Researcher: The target is the archaeal large ribosomal subunit protein uL30.

Target sequence: MSGIIAVLRVRGEIGIKPQIKTTLDLMKLHRKHRLILLKNTPSNKGMIDKVKDYCTFGEVDQETIIKLLSERGRLPGNNRLTEKYVKDKTKLSIKDFSENFILGKSGLKDIEGLKKFFKLHPPIGGFERLGIKKPFTRGGVLGYRGKEMNKLVQKMI

Starting minibinder sequence: DPVVNLLLNLLSMLSEEQIREFFEYYIRDLRKAGIEVDEENYKQILRIRDRLIDVVKDGEPYEKHKDEIEDFFSDDPDNYMYMIKTLLKFMNQ

Backbone model:
Amino acid sequence: MSGIIAVLRVRGEIGIKPQIKTTLDLMKLHRKHRLILLKNTPSNKGMIDKVKDYCTFGEVDQETIIKLLSERGRLPGNNRLTEKYVKDKTKLSIKDFSENFILGKSGLKDIEGLKKFFKLHPPIGGFERLGIKKPFTRGGVLGYRGKEMNKLVQKMI
Amino acid sequence: DPVVNLLLNLLSMLSEEQIREFFEYYIRDLRKAGIEVDEENYKQILRIRDRLIDVVKDGEPYEKHKDEIEDFFSDDPDNYMYMIKTLLKFMNQ
Repeated sequence: MSGIIAVLRVRGEIGIKPQIKTTLDLMKLHRKHRLILLKNTPSNKGMIDKVKDYCTFGEVDQETIIKLLSERGRLPGNNRLTEKYVKDKTKLSIKDFSENFILGKSGLKDIEGLKKFFKLHPPIGGFERLGIKKPFTRGGVLGYRGKEMNKLVQKMI
Repeated sequence: DPVVNLLLNLLSMLSEEQIREFFEYYIRDLRKAGIEVDEENYKQILRIRDRLIDVVKDGEPYEKHKDEIEDFFSDDPDNYMYMIKTLLKFMNQ
């Protein structure tokens, strides 16, 4: 299995059903504007489907993953992830690690201590005009956006 | 939350001075693991130390500082467990 899906939580906690809250917590999407990276598997797609009314998601490329790790990667104590740390733990640069990650040859767990989610800023230029309660296919934010996910994520780093 | 309660209970067993010593040990342990702790993050770690002291030694309710503490640990039990493991090492030396 190859390919990485980014899942971004865009809606808050008001009115959230407990089962959906539990799934979001298991995915480490505890607050809005947090993003996770998942391998493209049927199990992960099932989890995404459970939370699709609170998230937007899509495939991300190597460039986006490099930027996420370099700018928003965090270690214990809220310390920044560094090239040196990634190389010490994996023997790879962030660039080479990101390539292997997309190819399914490595996982985020290989970088010991790396937080499995990314805290992002609100997007430069805002979200789509119809807002966070409407699907992307109708001019809103929610649900699958395919490779458009790269543009959104990079505006939030 | 069981991991939060465990951390608070373990810290409550220490004096305020020992908690301050633990946080210096924690920072050194992070650096020994290859983690760069810059000036801003150092200050943040010390702020969280002070909030935890406020709760476990000065009798302030956890709820008063919950948002700041949870933000530091990112609402993630694994982050609390990382500090708990370091604390247990400190207490065993």

Modeller: All structures and binding outcomes here are computed, not measured, and may be mistaken.

Researcher: With the starting binder as the reference, is the Y82M design predicted to bind better?

Modeller: No, it is predicted to be far worse. Tyr82, in binder helix 5, rests against target Pro76, and with methionine there is no reliable bound arrangement. Aromatic rings stack well on proline, which a flexible chain may fail to imitate.

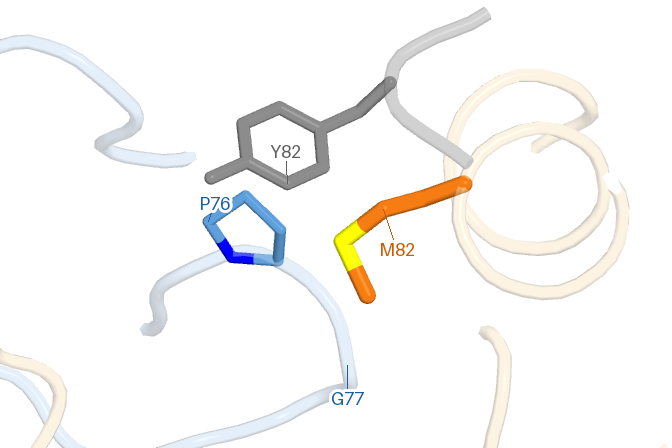
Y82M is shown near target Pro76 and Gly77, with the old side chain gray, the new one orange and target residues blue. Each close-up shows one of several predicted models, with close polar atoms joined by dashes; the description keeps to bonds found in a majority of the models.

Researcher: Do I35M and Y82R together disrupt association?

Modeller: Yes, predicted association is severely disrupted. Binder loop residue Ile35 nestles against target Leu75, Pro76, Asn79 and Tyr85, but the mutant cannot be placed with confidence. Losing the binder's Tyr82 ring again could be enough, though neither mutation is isolated.

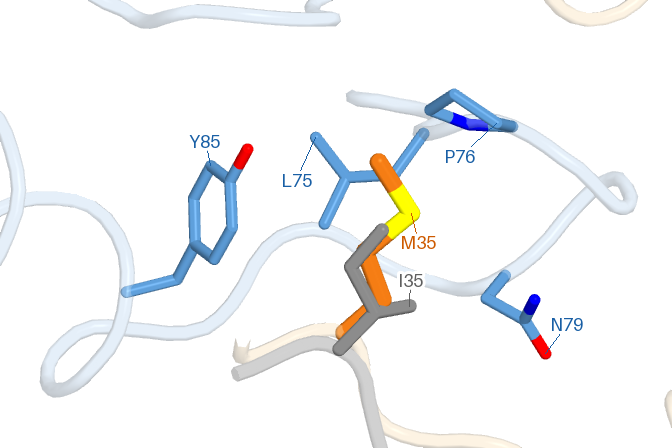
I35M is overlaid on the reference pose beside target Leu75, Pro76, Asn79 and Tyr85.

Researcher: Would swapping the reference for G34A improve our hit?

Modeller: No, a large setback is predicted. Binder Gly34 only grazes target Tyr85, so contacts hardly explain why the docking becomes uncertain. The loop it sits in may need a backbone shape that glycine adopts most easily.

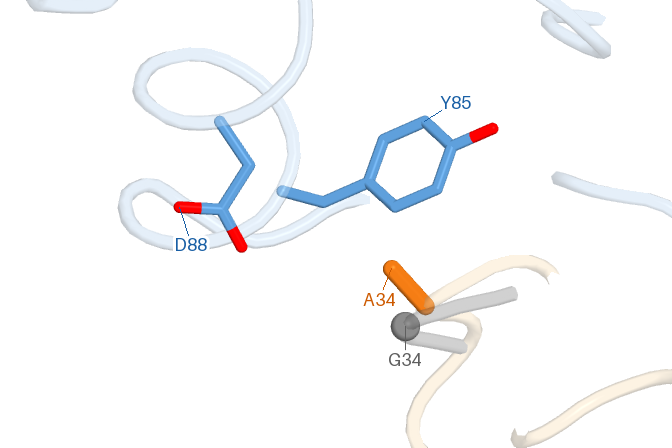
G34A is shown with target Tyr85 and Asp88.

Researcher: Is E36W with Q44S predicted to be the better binder?

Modeller: No, it is predicted to be much worse. The binder's loop residue Glu36 skims target Asn79 and Thr82, while its Gln44, in helix 3, skims target Gly77 and Asn78. The mutant has no dependable pose, and such faint contacts do not reveal why.

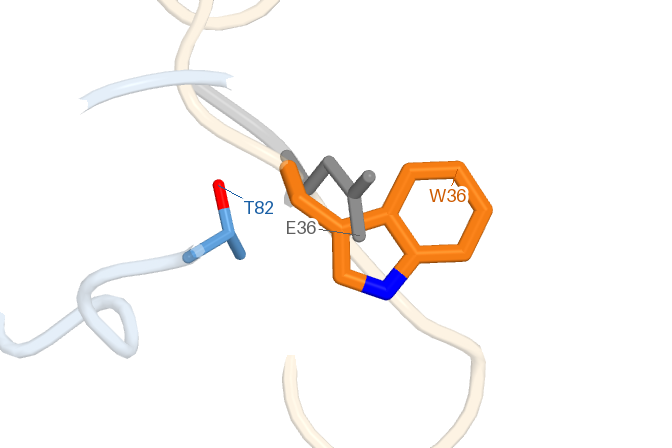
E36W is shown beside target Thr82.

Researcher: Does Y26M with G34I disrupt association?

Modeller: Yes, badly, in the prediction. Tyr26, in binder helix 2, hydrogen-bonds to the backbone of target Gly77. Methionine lacks its hydroxyl, and isoleucine may strain the glycine loop. Either could explain why no convincing complex emerges.

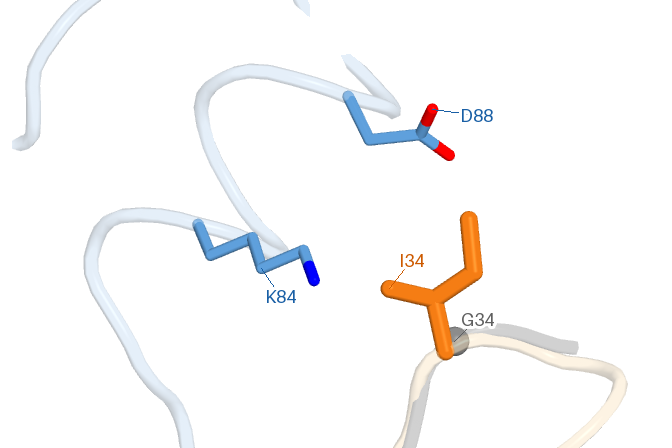
G34I is shown with target Lys84 and Asp88.

Researcher: Would moving to D78P improve our hit?

Modeller: No, it is a predicted setback. Asp78, in binder helix 5, forms a salt bridge with target Lys28, whereas proline makes no lasting contact. Binder Phe72 and Ser74 gain contacts with target Lys115, but binder Ile35 leaves target Pro76. The lost charge pairing probably contributes.

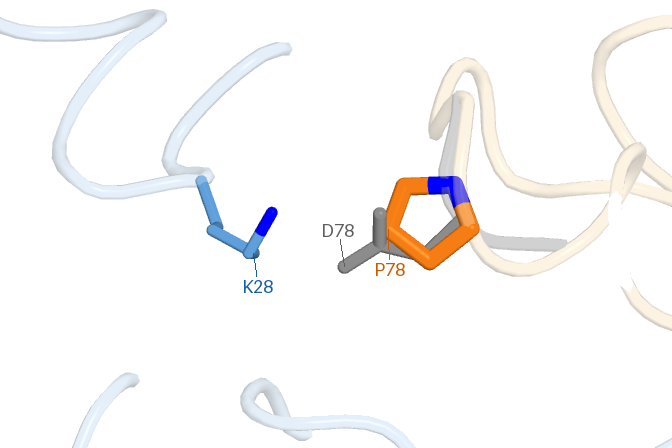
D78P is shown beside target Lys28.

Researcher: Is G34A with F72Y expected to bind better?

Modeller: No, it is expected to be far worse. Phe72, in binder helix 4, lies against target Gly77, and the mutant's placement is uncertain. G34A is already very costly alone, so the added hydroxyl cannot be judged.

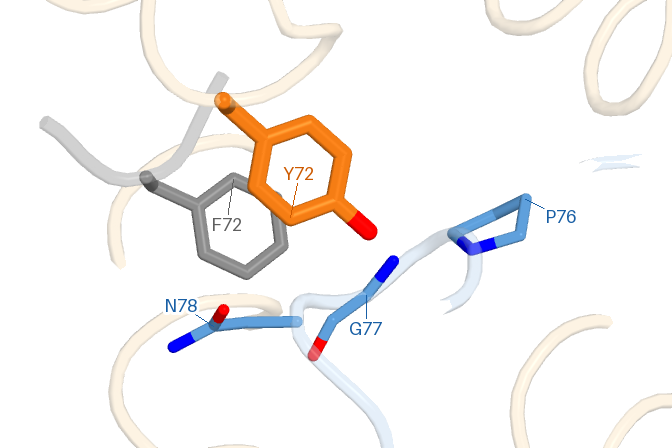
F72Y is shown with target Pro76, Gly77 and Asn78.

Researcher: Does L30N disrupt association?

Modeller: Yes, modelled association suffers greatly. Leu30, in binder helix 2, leans on target Pro76, and asparagine leaves no trustworthy pose. A shorter, polar side chain probably suits that nonpolar ring poorly.

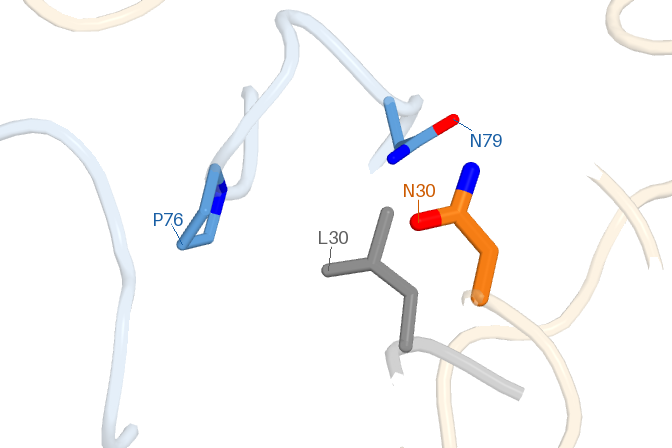
L30N is shown with target Pro76 and Asn79.

Researcher: Would D76E be an improvement on the reference?

Modeller: No, a setback is predicted. Binder loop residue Asp76 pairs with target Lys28 and sits against target Phe117. Glutamate keeps the charge yet yields no clear binding mode, suggesting that length matters here.

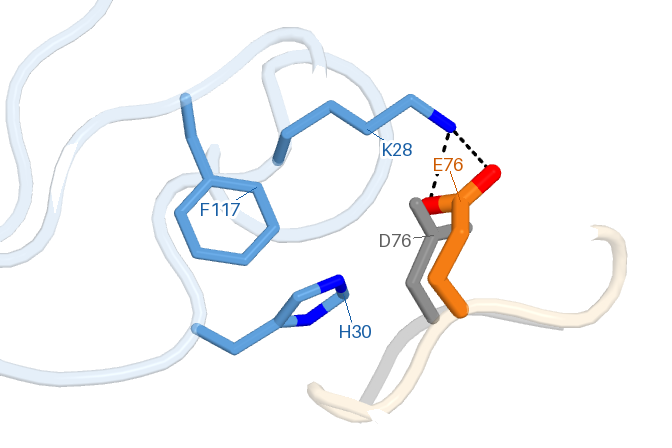
D76E is shown with target Lys28, His30 and Phe117.

Researcher: Is the S74D design predicted to be the better binder?

Modeller: Yes, it is predicted to be better and becomes the reference. Binder loop residue Ser74 hydrogen-bonds to target Lys115. Aspartate instead forms salt bridges with target Lys115 and Lys119, keeping its backbone hydrogen bond to target Arg34 and its contact with target Phe117. Matching those lysines with a negative charge likely explains the gain.

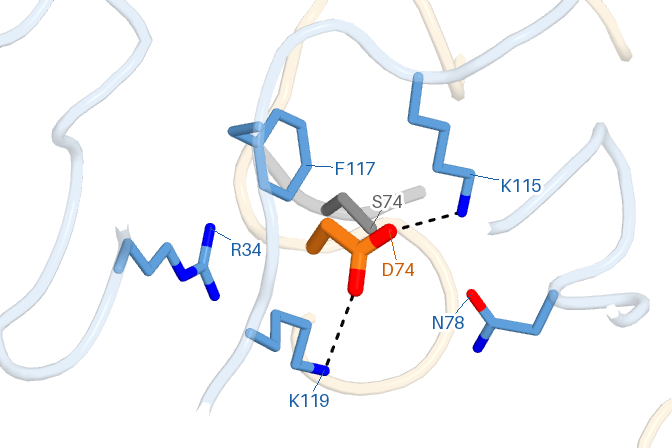
S74D is shown with target Arg34, Asn78, Lys115, Phe117 and Lys119.

Researcher: Does adding I35V and D38E disrupt association?

Modeller: No, predicted association is promoted, and both loop mutations join the reference. The smaller valine keeps target Leu75 and Asn79 but gives up Pro76 and Tyr85. Binder residue 38 only brushes target Asn79, before and after. The backbone of binder Ala33 gains a hydrogen bond to target Lys89, while binder Asn41 loses its hydrogen bond to target Asn79. The loop may settle more favorably, but neither mutation can take sole credit.

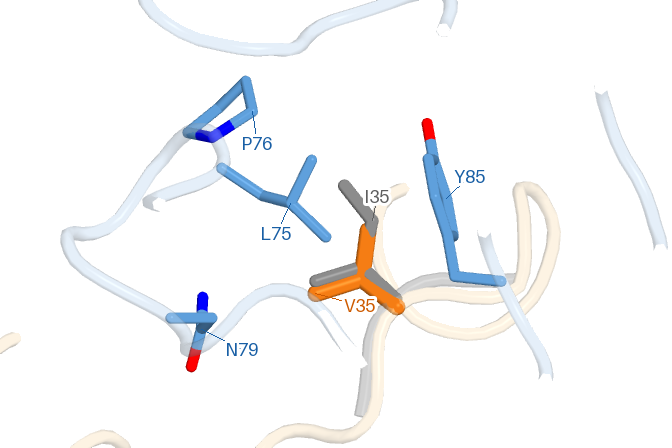
I35V is shown with target Leu75, Pro76, Asn79 and Tyr85.

Researcher: Would adding N79Q improve our hit?

Modeller: Yes, an improvement is predicted, so this becomes the reference. In binder helix 5, Asn79 scarcely reaches target Lys115 and Phe117, whereas glutamine settles against that lysine. Its extra methylene probably supplies the reach.

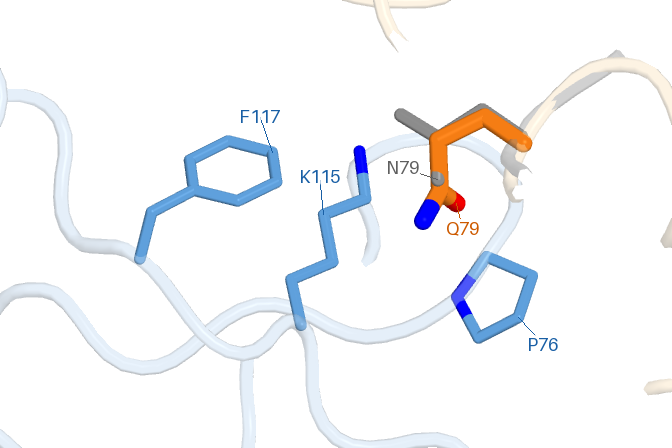
N79Q is shown with target Pro76, Lys115 and Phe117.

Researcher: Is V37N with N41Q predicted to bind better?

Modeller: No, it is predicted to be far worse. Binder loop residue 37 goes from grazing target Asn79 to hydrogen-bonding with it. But in binder helix 3, Gln41 merely rests against target Asn78 and Asn79, losing the shorter asparagine's hydrogen bond to the Asn78 backbone. Binder Glu36 and Asp74 also lose packing against target Thr82 and Lys119, respectively. The losses seem to outweigh the new bond, whichever mutation is responsible.

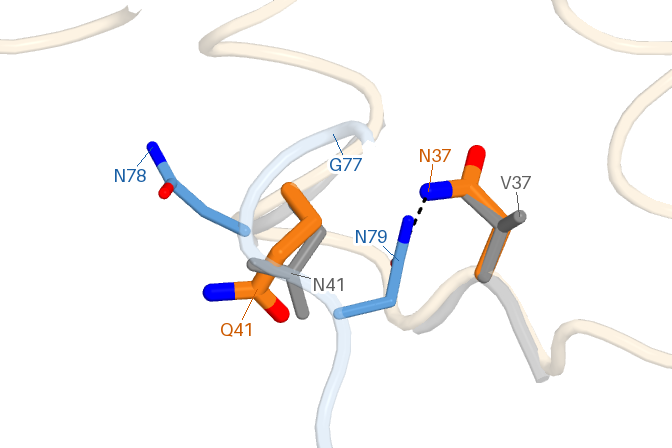
N41Q and V37N are shown with target Gly77, Asn78 and Asn79.

Researcher: Do E70L and F72L disrupt association?

Modeller: Yes, predicted association weakens. Both sit in binder helix 4, where residue 70 stays at the fringe of target Arg31. Leu72 still meets target Gly77 but lacks the phenylalanine's backbone hydrogen bond to target Asn78. Binder Asp71 picks up such a bond while losing its salt bridge to target Arg31. This suggests an unfavorable shift of the helix, which either mutation could cause.

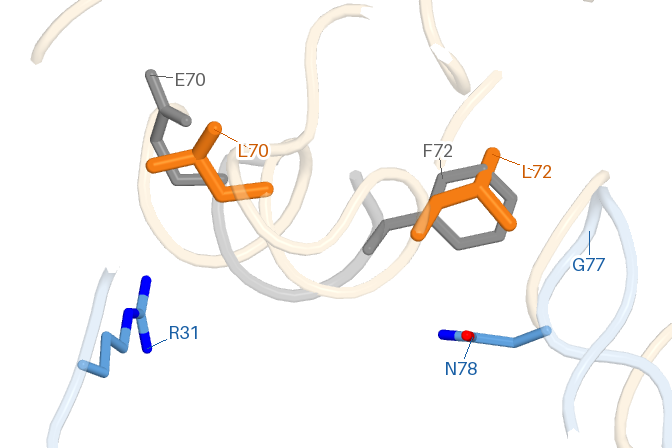
F72L and E70L are shown with target Arg31, Gly77 and Asn78.

Researcher: Would swapping the reference for E36K improve our hit?

Modeller: No, it is a lateral change in the prediction and is not kept. Binder loop residue Glu36 lies against target Thr82, while lysine only skims target Asn79 and Thr82. Neither that packing nor the negative charge appears essential.

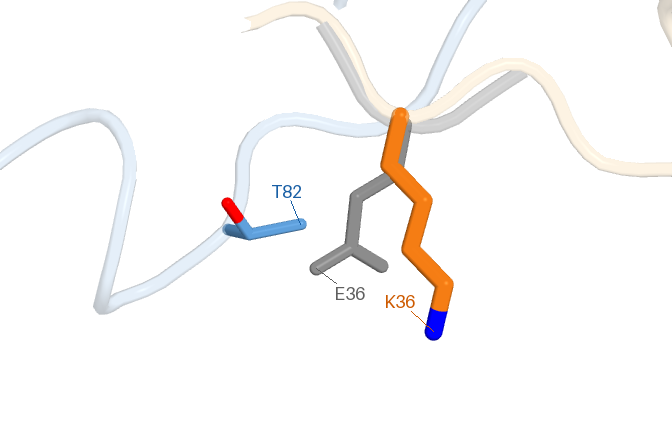
E36K is shown beside target Thr82.

Researcher: Is the L30V design predicted to be the better binder?

Modeller: No, it is predicted to be far worse. In the current reference, Leu30 of binder helix 2 only brushes target Pro76 and Asn79, as does valine, so its own contacts do not explain the drop. Farther away, binder Glu36 and Asp74 lose their packing against target Thr82 and Lys119, respectively. Since asparagine also fares badly here, leucine's nonpolar bulk and preference for helices may help hold the binder in shape.

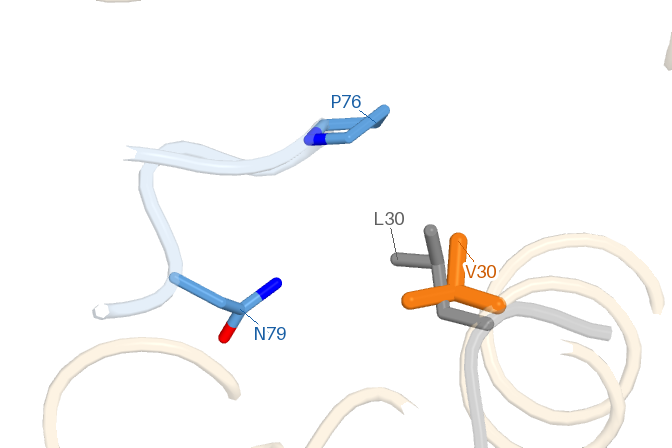
L30V is shown with target Pro76 and Asn79.

Researcher: Does A33D disrupt association?

Modeller: No, predicted association is about the same, so the reference stays. In binder helix 2, Ala33's backbone hydrogen bond to target Lys89 gives way to a salt bridge with the same lysine. The cost of drawing those charges out of water may cancel their attraction.

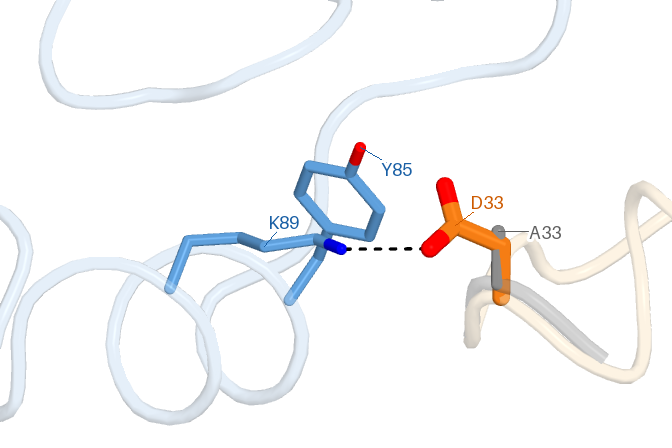
A33D is shown with target Tyr85 and Lys89.

Researcher: Which design comes out best overall?

Modeller: The one carrying S74D, I35V, D38E and N79Q. It is predicted to bind far better than the starting binder, and its interface is modelled with confidence.

Final sequence: DPVVNLLLNLLSMLSEEQIREFFEYYIRDLRKAGVEVEEENYKQILRIRDRLIDVVKDGEPYEKHKDEIEDFFDDDPDQYMYMIKTLLKFMNQ

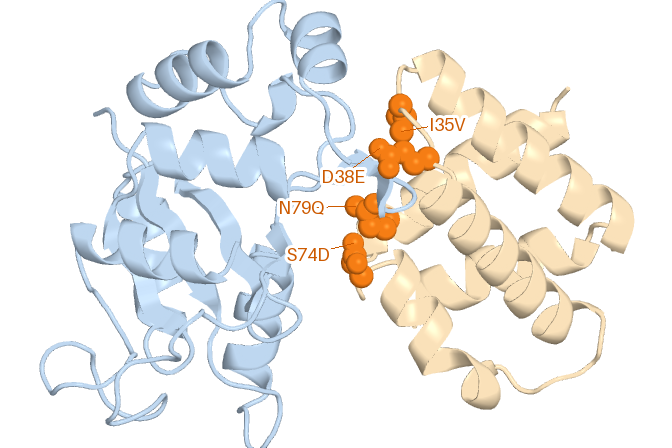
The whole final complex is shown with the target pale blue, the binder pale orange and the side chains that differ from the start as orange spheres.

Researcher: What does this target want from a binder?

Modeller: The predictions favor short acidic side chains facing its lysines and arginines. Binder Asp74 pairs with target Lys115 and Lys119, binder Asp71 with target Arg31, binder Asp75 with target Arg31 and Arg34, and binder Asp76 and Asp78 with target Lys28. Beside this cluster, glutamine is preferred to asparagine at binder position 79, apparently for its reach toward target Lys115.

Along the target stretch from Leu75 to Asn79, they favor nonpolar packing together with hydrogen bonds to the target backbone. The rings of binder Tyr82 and Phe72 cover target Pro76 and Gly77, while binder Tyr26 and Asn41 bond to the backbone of target Gly77 and Asn78. A compact valine at binder position 35 meets target Leu75 and Asn79, although its benefit is seen only together with D38E. Binder Leu30 and Gly34 look worth keeping despite their slight contacts, perhaps because they shape the binder itself.

The predictions argue against giving up the ring at binder position 82, adding a side chain at 34, putting asparagine or valine at 30, lengthening the acid at 76 or placing proline at 78. Binder positions 33 and 36 accept the charge changes tried alone there, but with no predicted gain, so a new salt bridge does not guarantee a better design.